Editing a minibinder against a Calditrichales histidine kinase

The target is a HAMP domain-containing histidine kinase from Calditrichales, possibly just one domain of it.

Target sequence: MSENRVDLKRLILLIKENKDFQANLILDEGCVLETADAKPLIKVINYLINYLNQLSEQPVEISLDLRSSDYLLNLMVYTAAAELPAPSGEVENILKSYNASMEKIHESGKYIQFKVSFAR

Starting binder sequence: SEEAALRELKGKSFVFEVNGRRFDVPLETRKDKRKFYRAFAEALEKQGLRFEDFGFDYDKIMREVGPEKYEAILEALRRFLEENPSLYERDR

Predicted starting complex, target first:
């Protein structure tokens, strides 16, 4: 049971290696979640990346920031495209099981971003 | 200030990837932290931005600078790392 830890940097790198998309990354060390099952989180992150990847030929800009009270995962694409329909509400429910919340930000003509904050 | 930035980099390590080129950047020594801080600050300043306004806040930088400036900042850091191989380890 001591193996209930997920390293977010390694998880993002695993997704990048197993998924054919362009990305730029800046990923802090030390963003560790206490969870026995990362599979739902992997599905959520893949879903959000697919959502963004449909909107631009530009790379997905990914950052992971180790902050004093949370880990902040940013998934963003610079695009002038109109956004797709909002992600399923199930995404937010799944994230709550990781003590996380999500904010979607659309700056019209500039970017679409998901900010996922994992409380620590 | 440089001293404040070095304190912010204490214990900080990260993975950086631009255009498929990946760097593991441990920043274990004060000398390495100083080199990285100066390169990061210079990359911002070349885009007309002040390090004091952004620090190492990736979210703020990504959102506020726009695609052209953000890509230029990332490219400047990539070039700096390639010129300073002692600062990084191979990916994985």
């Amino acid at each position: 049971m001591s193996e209930n830890r997920v390293d977010l940097k390694r998880l993002i790198l695993l997704i990048k290696e197993n998924k054919d998309f362009q990305a730029n990354l800046i990923l802090d060390e030390g963003c560790v979640l206490e969870t026995a099952d990362a599979k739902p989180l992997i599905k959520v992150i893949n879903y959000l990346i697919n959502y963004l990847n449909q909107l631009s030929e530009q790379p997905v800009e990914i950052s992971l920031d180790l902050r004093s009270s949370d880990y902040l995962l940013n998934l963003m694409v610079y695009t002038a495209a109109a956004e797709l329909p909002a992600p399923s509400g199930e995404v937010e429910n799944i994230l709550k099981s990781y003590n996380a919340s999500m904010e979607k930000i659309h700056e019209s003509g500039k970017y679409i971003q998901f900010k996922v904050s994992f409380a620590r | 200030s440089e001293e404040a930035a070095l304190r912010e980099l204490k214990g900080k390590s990260f993975v950086f990837e631009v255009n498929g080129r990946r760097f593991d950047v441990p920043l274990e020594t004060r000398k390495d932290k100083r080199k990285f801080y100066r390169a990061f600050a210079e990359a911002l300043e070349k885009q007309g931005l002040r390090f004091e306004d952004f620090g190492f806040d990736y979210d703020k930088i990504m959102r506020e600078v726009g695609p052209e400036k953000y890509e230029a900042i990332l490219e400047a850091l990539r070039r700096f790392l390639e010129e300073n191989p002692s600062l990084y380890e191979r990916d994985r």

All structures and effects on binding here are computed, not measured, and reflect how a structure prediction model judges the interface.

1. What does M62→R + Y70→F do, in the binder's third and fourth helices? Result: Predicted affinity falls sharply, and the starting design remains the running best. In that design, M62 packs against the target's E61, N74 and M76 and makes a backbone hydrogen bond to its Y78, while Y70 rests on target E61 and Y78. The edits add a charge and remove a hydroxyl, but the model cannot place this candidate reliably, so their effects cannot be separated.

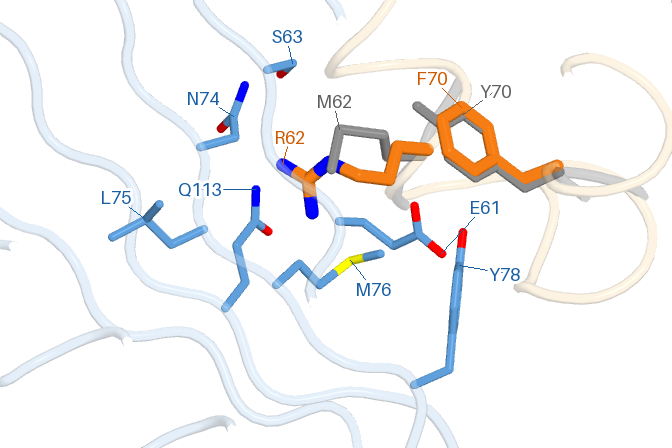
M62→R + Y70→F laid onto the earlier pose near target E61, M76 and Y78, with old side chains gray, new ones orange and target residues blue. Each close-up shows one of several predicted models, with close polar atoms joined by dashes; only those that persist from model to model count as bonds in the text.

2. How does M62→R fare alongside A41→I, in the second helix? Result: Predicted binding is stronger, and both edits enter the running best. R62 keeps methionine's contacts with target E61, M76 and Y78, gives up N74 and adds a hydrogen bond to target S63. Arginine's hydrocarbon stem and polar tip plausibly suit this mixed surface. Elsewhere, binder K12 and Y58 lose some contacts. Position 41 has no steady contact before or after, but could act through the fold, so neither edit gets sole credit. The failure of candidate 1 may reflect Y70→F or the absence of I41.

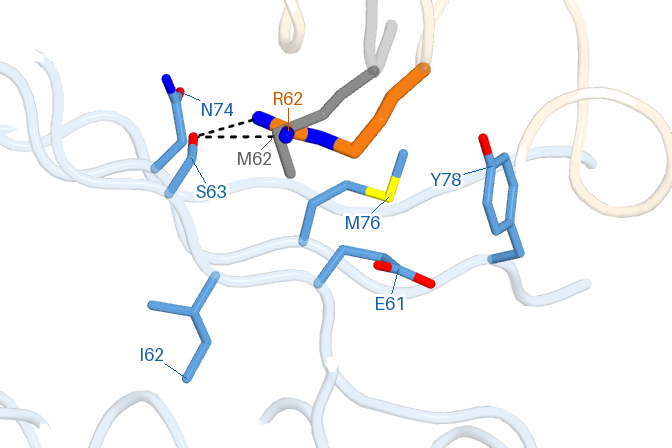
M62→R beside target E61, S63, M76 and Y78.

3. What follows from L74→A, in the fourth helix? Result: The candidate is much less likely to bind, by the model, and is set aside. Binder L74 packs against N24 on a target strand, whereas alanine makes no lasting contact. Binder K12 also stops packing on target D28, and binder R63 ends up near the like-charged target K115. The leucine probably supplies bulk that helps seat this helix.

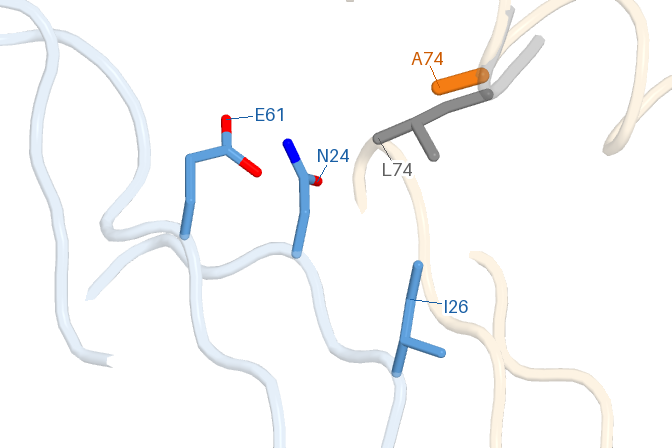
L74→A near target N24, I26 and E61.

4. Can glutamine stand in for arginine in the third helix, with R62→Q? Result: The edit is predicted to be highly damaging, and R62 stays. No dependable pose emerges to compare with arginine's contacts at target E61, S63, M76 and Y78. Glutamine can form hydrogen bonds, but it is shorter than arginine and more polar than the original methionine, so it may cover target M76 poorly.

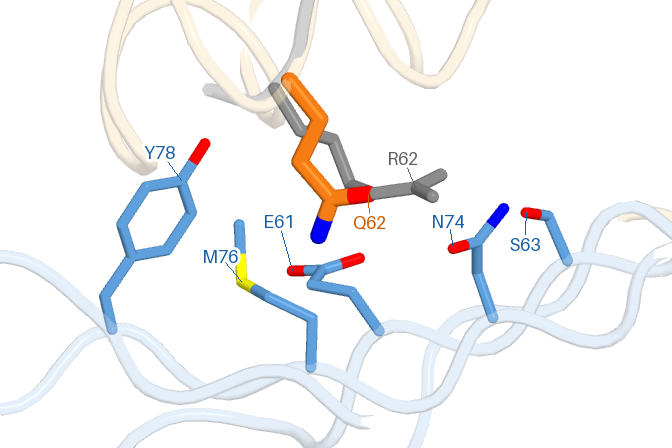
R62→Q laid onto the earlier pose near target E61, S63, M76 and Y78.

5. What about K12→S + R63→P, in a loop and the third helix? Result: Predicted binding is far weaker, and neither edit is kept. In the running best, K12 forms a salt bridge with target D28 and R63 lies against target Y111. Serine cannot supply that charge, and proline tends to disrupt helices. Either could matter, but the candidate's position on the target is too uncertain to tell.

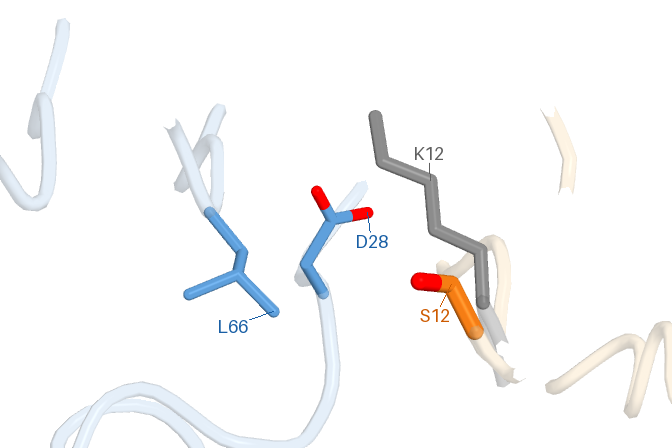
K12→S laid onto the earlier pose near target D28 and L66.

6. How does the first strand respond to F14→E? Result: Predicted affinity falls steeply, so F14 is retained. The phenylalanine only grazes target I26, L27, D28 and E29, yet without it the model finds no convincing complex. Glutamate may be repelled by the two acidic residues, or the ring may be needed to support the binder's own strand.

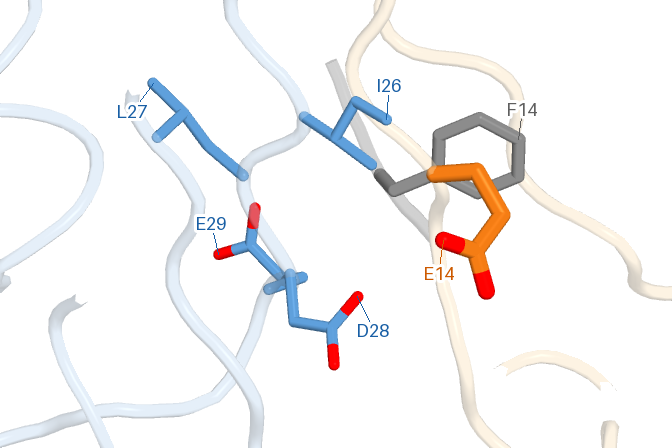
F14→E laid onto the earlier pose beside target I26, L27, D28 and E29.

7. What is the effect of E17→A, further along that strand? Result: This candidate is less likely to bind, by the model, and is dropped. Alanine preserves the backbone hydrogen bond and packing with target L25, but the salt bridge to target K16 disappears. So does the one between binder R22 and the target's own E17. The strand pairing survives, which suggests that these charge pairs add something beyond it.

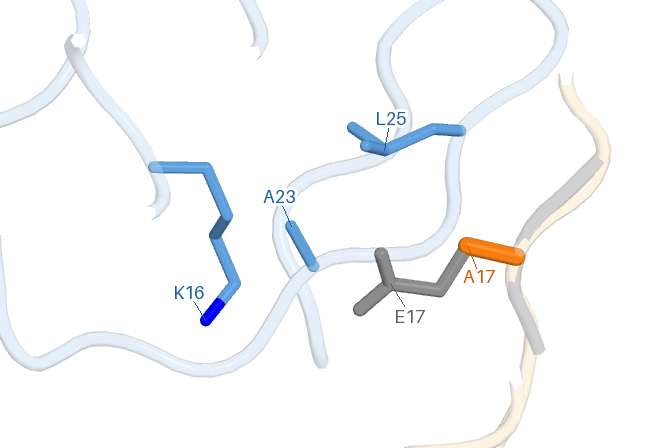
E17→A near target K16, A23 and L25.

8. What comes of two edits in the first strand, F16→L + V18→K? Result: The pair is predicted to be very damaging and is not adopted. F16 packs on target I26, while the smaller leucine merely brushes target L25. Position 18 has only marginal contact with target N24 either way, but binder N19 loses its backbone hydrogen bond to that residue. Lost hydrophobic cover and a disturbed strand end are both plausible causes.

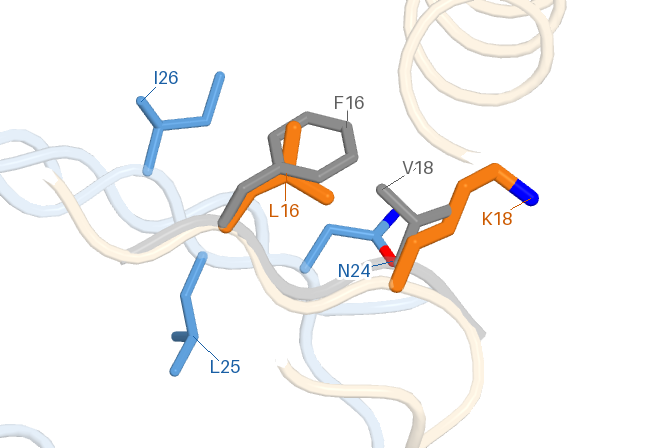
F16→L + V18→K beside target N24, L25 and I26.

9. Does S13→R, in the first strand, change the prediction? Result: Predicted affinity falls a long way, and serine stays. Arginine keeps the backbone hydrogen bond and packing with target E29 and even adds a salt bridge to it. However, it also brings positive charge close to target K9, and binder K12 no longer packs on target D28. Repulsion or crowding may outweigh the new charge pair.

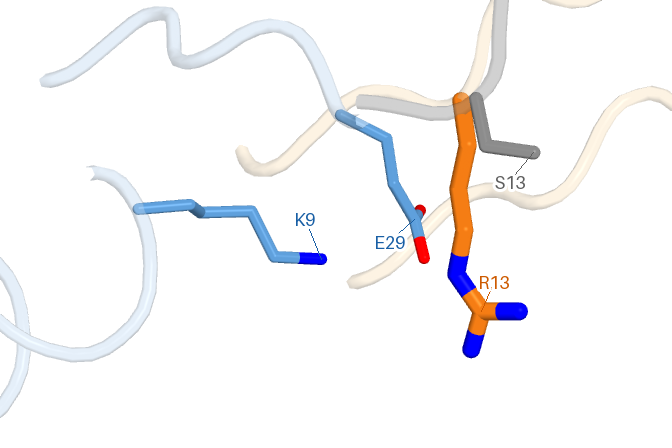
S13→R with target K9 and E29.

10. What happens with P26→R, in the second strand? Result: Predicted affinity rises, and R26 joins I41 and R62 in the running best. Neither proline nor arginine touches the target consistently here, and the only contact change is that binder K12 loses its packing on target D28. The contacts therefore do not explain the gain. Replacing proline, which lacks a backbone NH, might give the binder a more regular strand.

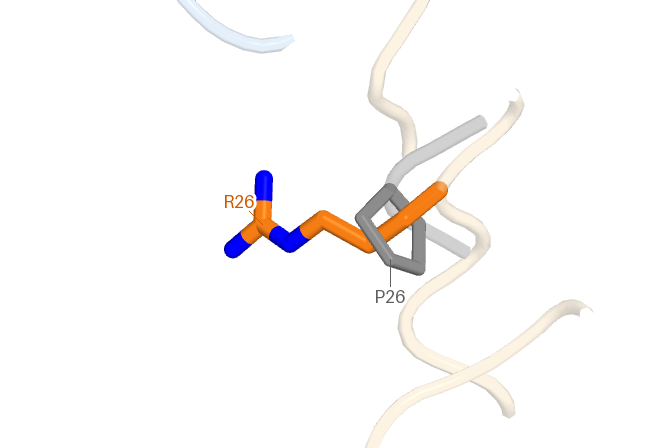
P26→R, with no target residue close enough to be drawn.

11. How does F16→Y + E89→Y compare, in the first strand and a loop near the binder's end? Result: The edits are predicted to be tolerated, with no clear gain, and are not carried forward. Tyrosine packs on target I26 as phenylalanine does, while position 89 has no stable contact in either form. An aromatic ring at 16 seems to serve with or without a hydroxyl.

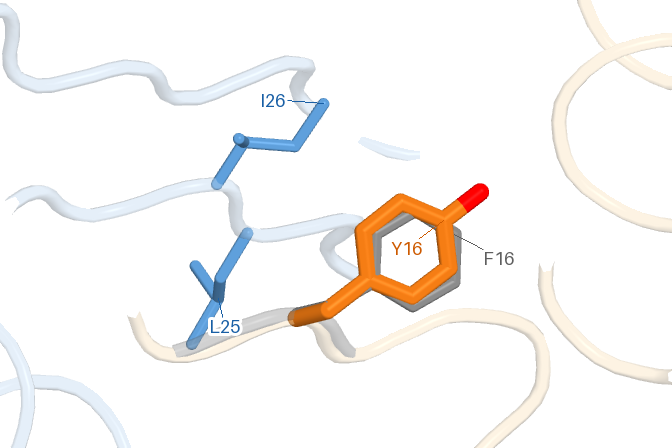
F16→Y beside target L25 and I26.

12. What does S13→A + R63→M do, in the first strand and third helix? Result: Predicted binding is about the same, so the running best stands. Alanine keeps the backbone hydrogen bond to target E29 and packs against it, while methionine takes over arginine's packing on target Y111. Binder M63 and E64 gain backbone hydrogen bonds with target K110, and binder R26 forms a salt bridge with target E29, without net benefit. Neither serine's hydroxyl nor the charge at 63 appears essential.

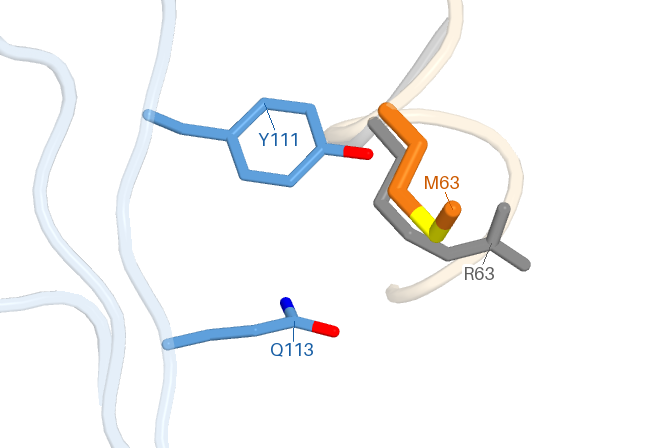
R63→M near target Y111 and Q113.

13. How does R62→L fare in the third helix? Result: Predicted binding is weaker, and arginine is kept. Leucine still packs on target E61 and M76 and holds the backbone hydrogen bond to target Y78, but cannot hydrogen-bond to target S63. Binder R63 also sits near the positive target K115. Since leucine keeps a pose where glutamine does not, nonpolar packing may be the basic need here, with arginine's tip adding to it.

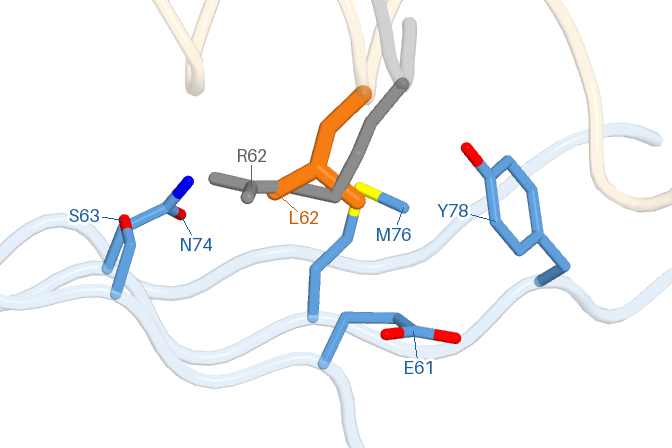
R62→L among target E61, S63, M76 and Y78.

14. What follows from F14→V + D59→L, in the first strand and third helix? Result: The candidate is far less likely to bind, by the model, and is discarded. D59 makes a hydrogen bond to target Q113 and a salt bridge to target K115, and leucine trades both for packing on target N74. Valine at 14, like phenylalanine, only skims the target. The lost polar contacts are a likely cost, though removing the ring could contribute too.

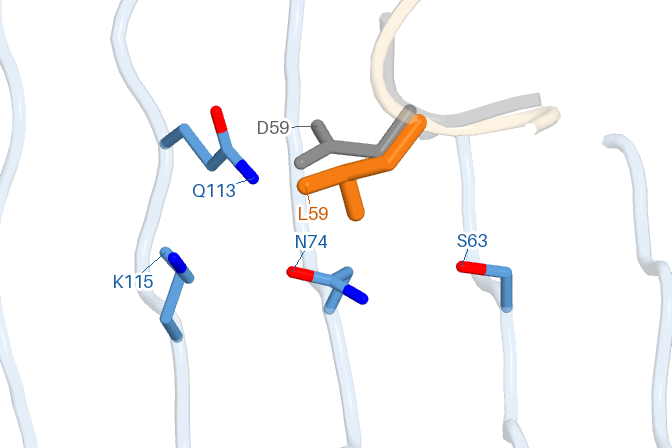
D59→L near target N74, Q113 and K115.

15. What is the effect of P67→L, in the fourth helix? Result: Predicted affinity is essentially unchanged, and P67 remains. Leucine preserves proline's packing against target Y78 and also reaches Q58 in a target loop. Both nonpolar side chains seem adequate against the tyrosine ring, and the extra reach brings no evident advantage.

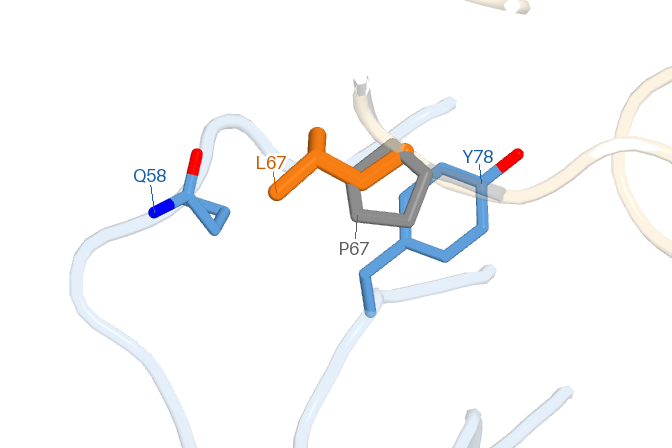
P67→L beside target Q58 and Y78.

16. What about V15→S + D59→Q, in the first strand and third helix? Result: Predicted affinity falls, and both edits are left behind. Serine retains the backbone hydrogen bond to target L27, but swaps valine's packing on target K9 and L13 for a hydrogen bond to K9. Glutamine leaves target Q113 and K115 to hydrogen-bond with target D65 and N74. Binder E71 gains a hydrogen bond to target N24 but nears the acidic target E61. The new bonds apparently do not repay the lost packing and salt bridge.

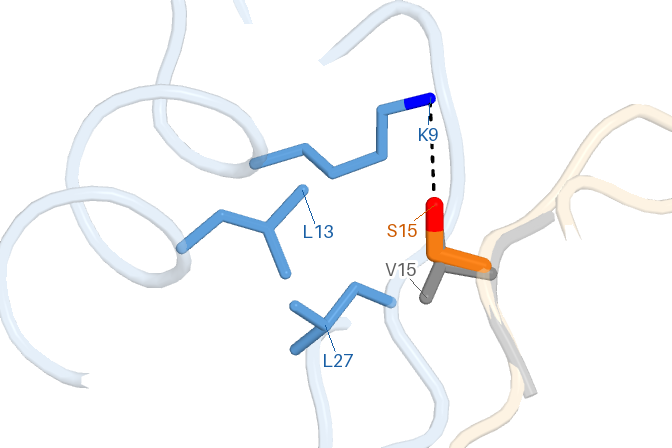
V15→S near target K9, L13 and L27.

17. How do the longer or bulkier side chains of D59→E + L74→F fare, in the third and fourth helices? Result: Predicted binding is much weaker, and the running best is unchanged. Glutamate keeps the hydrogen bond to target Q113 and packs on target N74, but misses the K115 salt bridge despite its charge. Phenylalanine contacts target I26 instead of N24, and binder Y70 comes off target Y78. The larger residues may shift the helices, though either edit could be responsible.

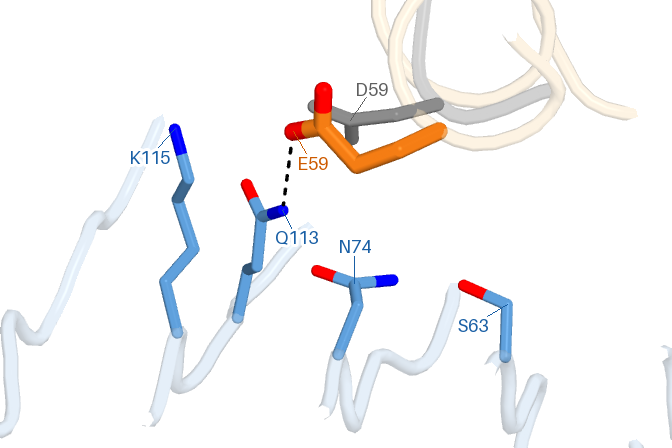
D59→E near target N74, Q113 and K115.

18. What happens with R62→Y + R63→I, side by side in the third helix? Result: The combination is predicted to be severely damaging and is rejected. The arginines normally contact target E61, S63, M76, Y78 and Y111, but this candidate yields no trustworthy placement. A rigid ring may fit poorly at 62, and isoleucine's branching may suit the helix less well. Neither idea is tested alone.

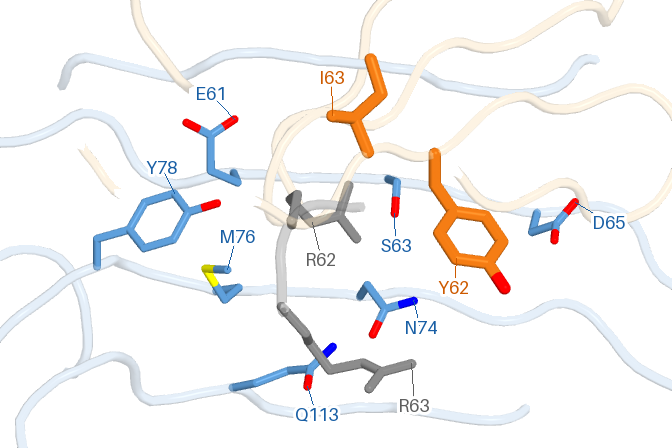
R62→Y + R63→I laid onto the earlier pose near target E61, S63, M76 and Y78.

The best design overall is candidate 10, which carries P26→R + A41→I + M62→R. Its modelled interface is confident, and its predicted binding is far stronger than that of the starting design.

Final binder sequence: SEEAALRELKGKSFVFEVNGRRFDVRLETRKDKRKFYRAFIEALEKQGLRFEDFGFDYDKIRREVGPEKYEAILEALRRFLEENPSLYERDR

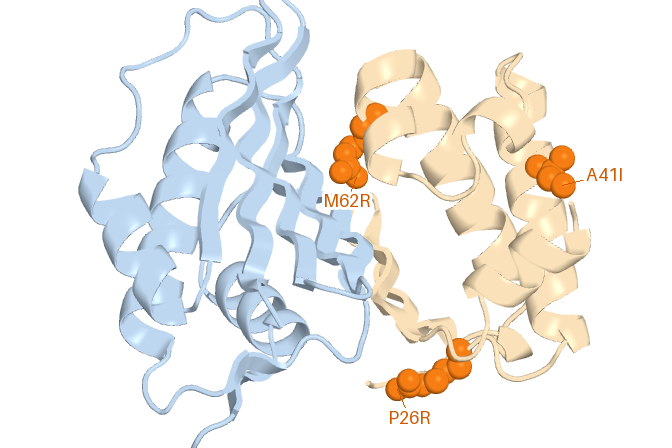
The whole final complex, with the target pale blue, the binder pale orange and the side chains that differ from the start as orange spheres.

What does this target want from a binder? The predictions favor a strand whose positions 13, 15 and 17 pair backbone to backbone with target E29, L27 and L25. Along it, they favor a small residue at 13, phenylalanine at 14, valine at 15 against target K9 and L13, and an aromatic ring at 16 over target I26. Binder K12, E17 and R22 supply charges opposite target D28, K16 and E17, respectively.

On the helices, the model prefers arginine at 62, packing on target E61 and M76 while reaching S63, and leucine at 74 against target N24. Aspartate at 59 meets target Q113 and K115, and Y70 covers target E61 and Y78, although these two were only changed alongside other edits. There is some freedom at 63, where methionine also packs on target Y111, and at 67, where leucine can replace proline. I41 and R26 are retained without steady target contacts.

The predictions argue against arginine at 13, glutamate at 14, alanine at 17 or 74, and glutamine or leucine at 62. They also caution against trading established packing or charge pairs for new contacts, since an added salt bridge or hydrogen bond often fails to improve predicted binding.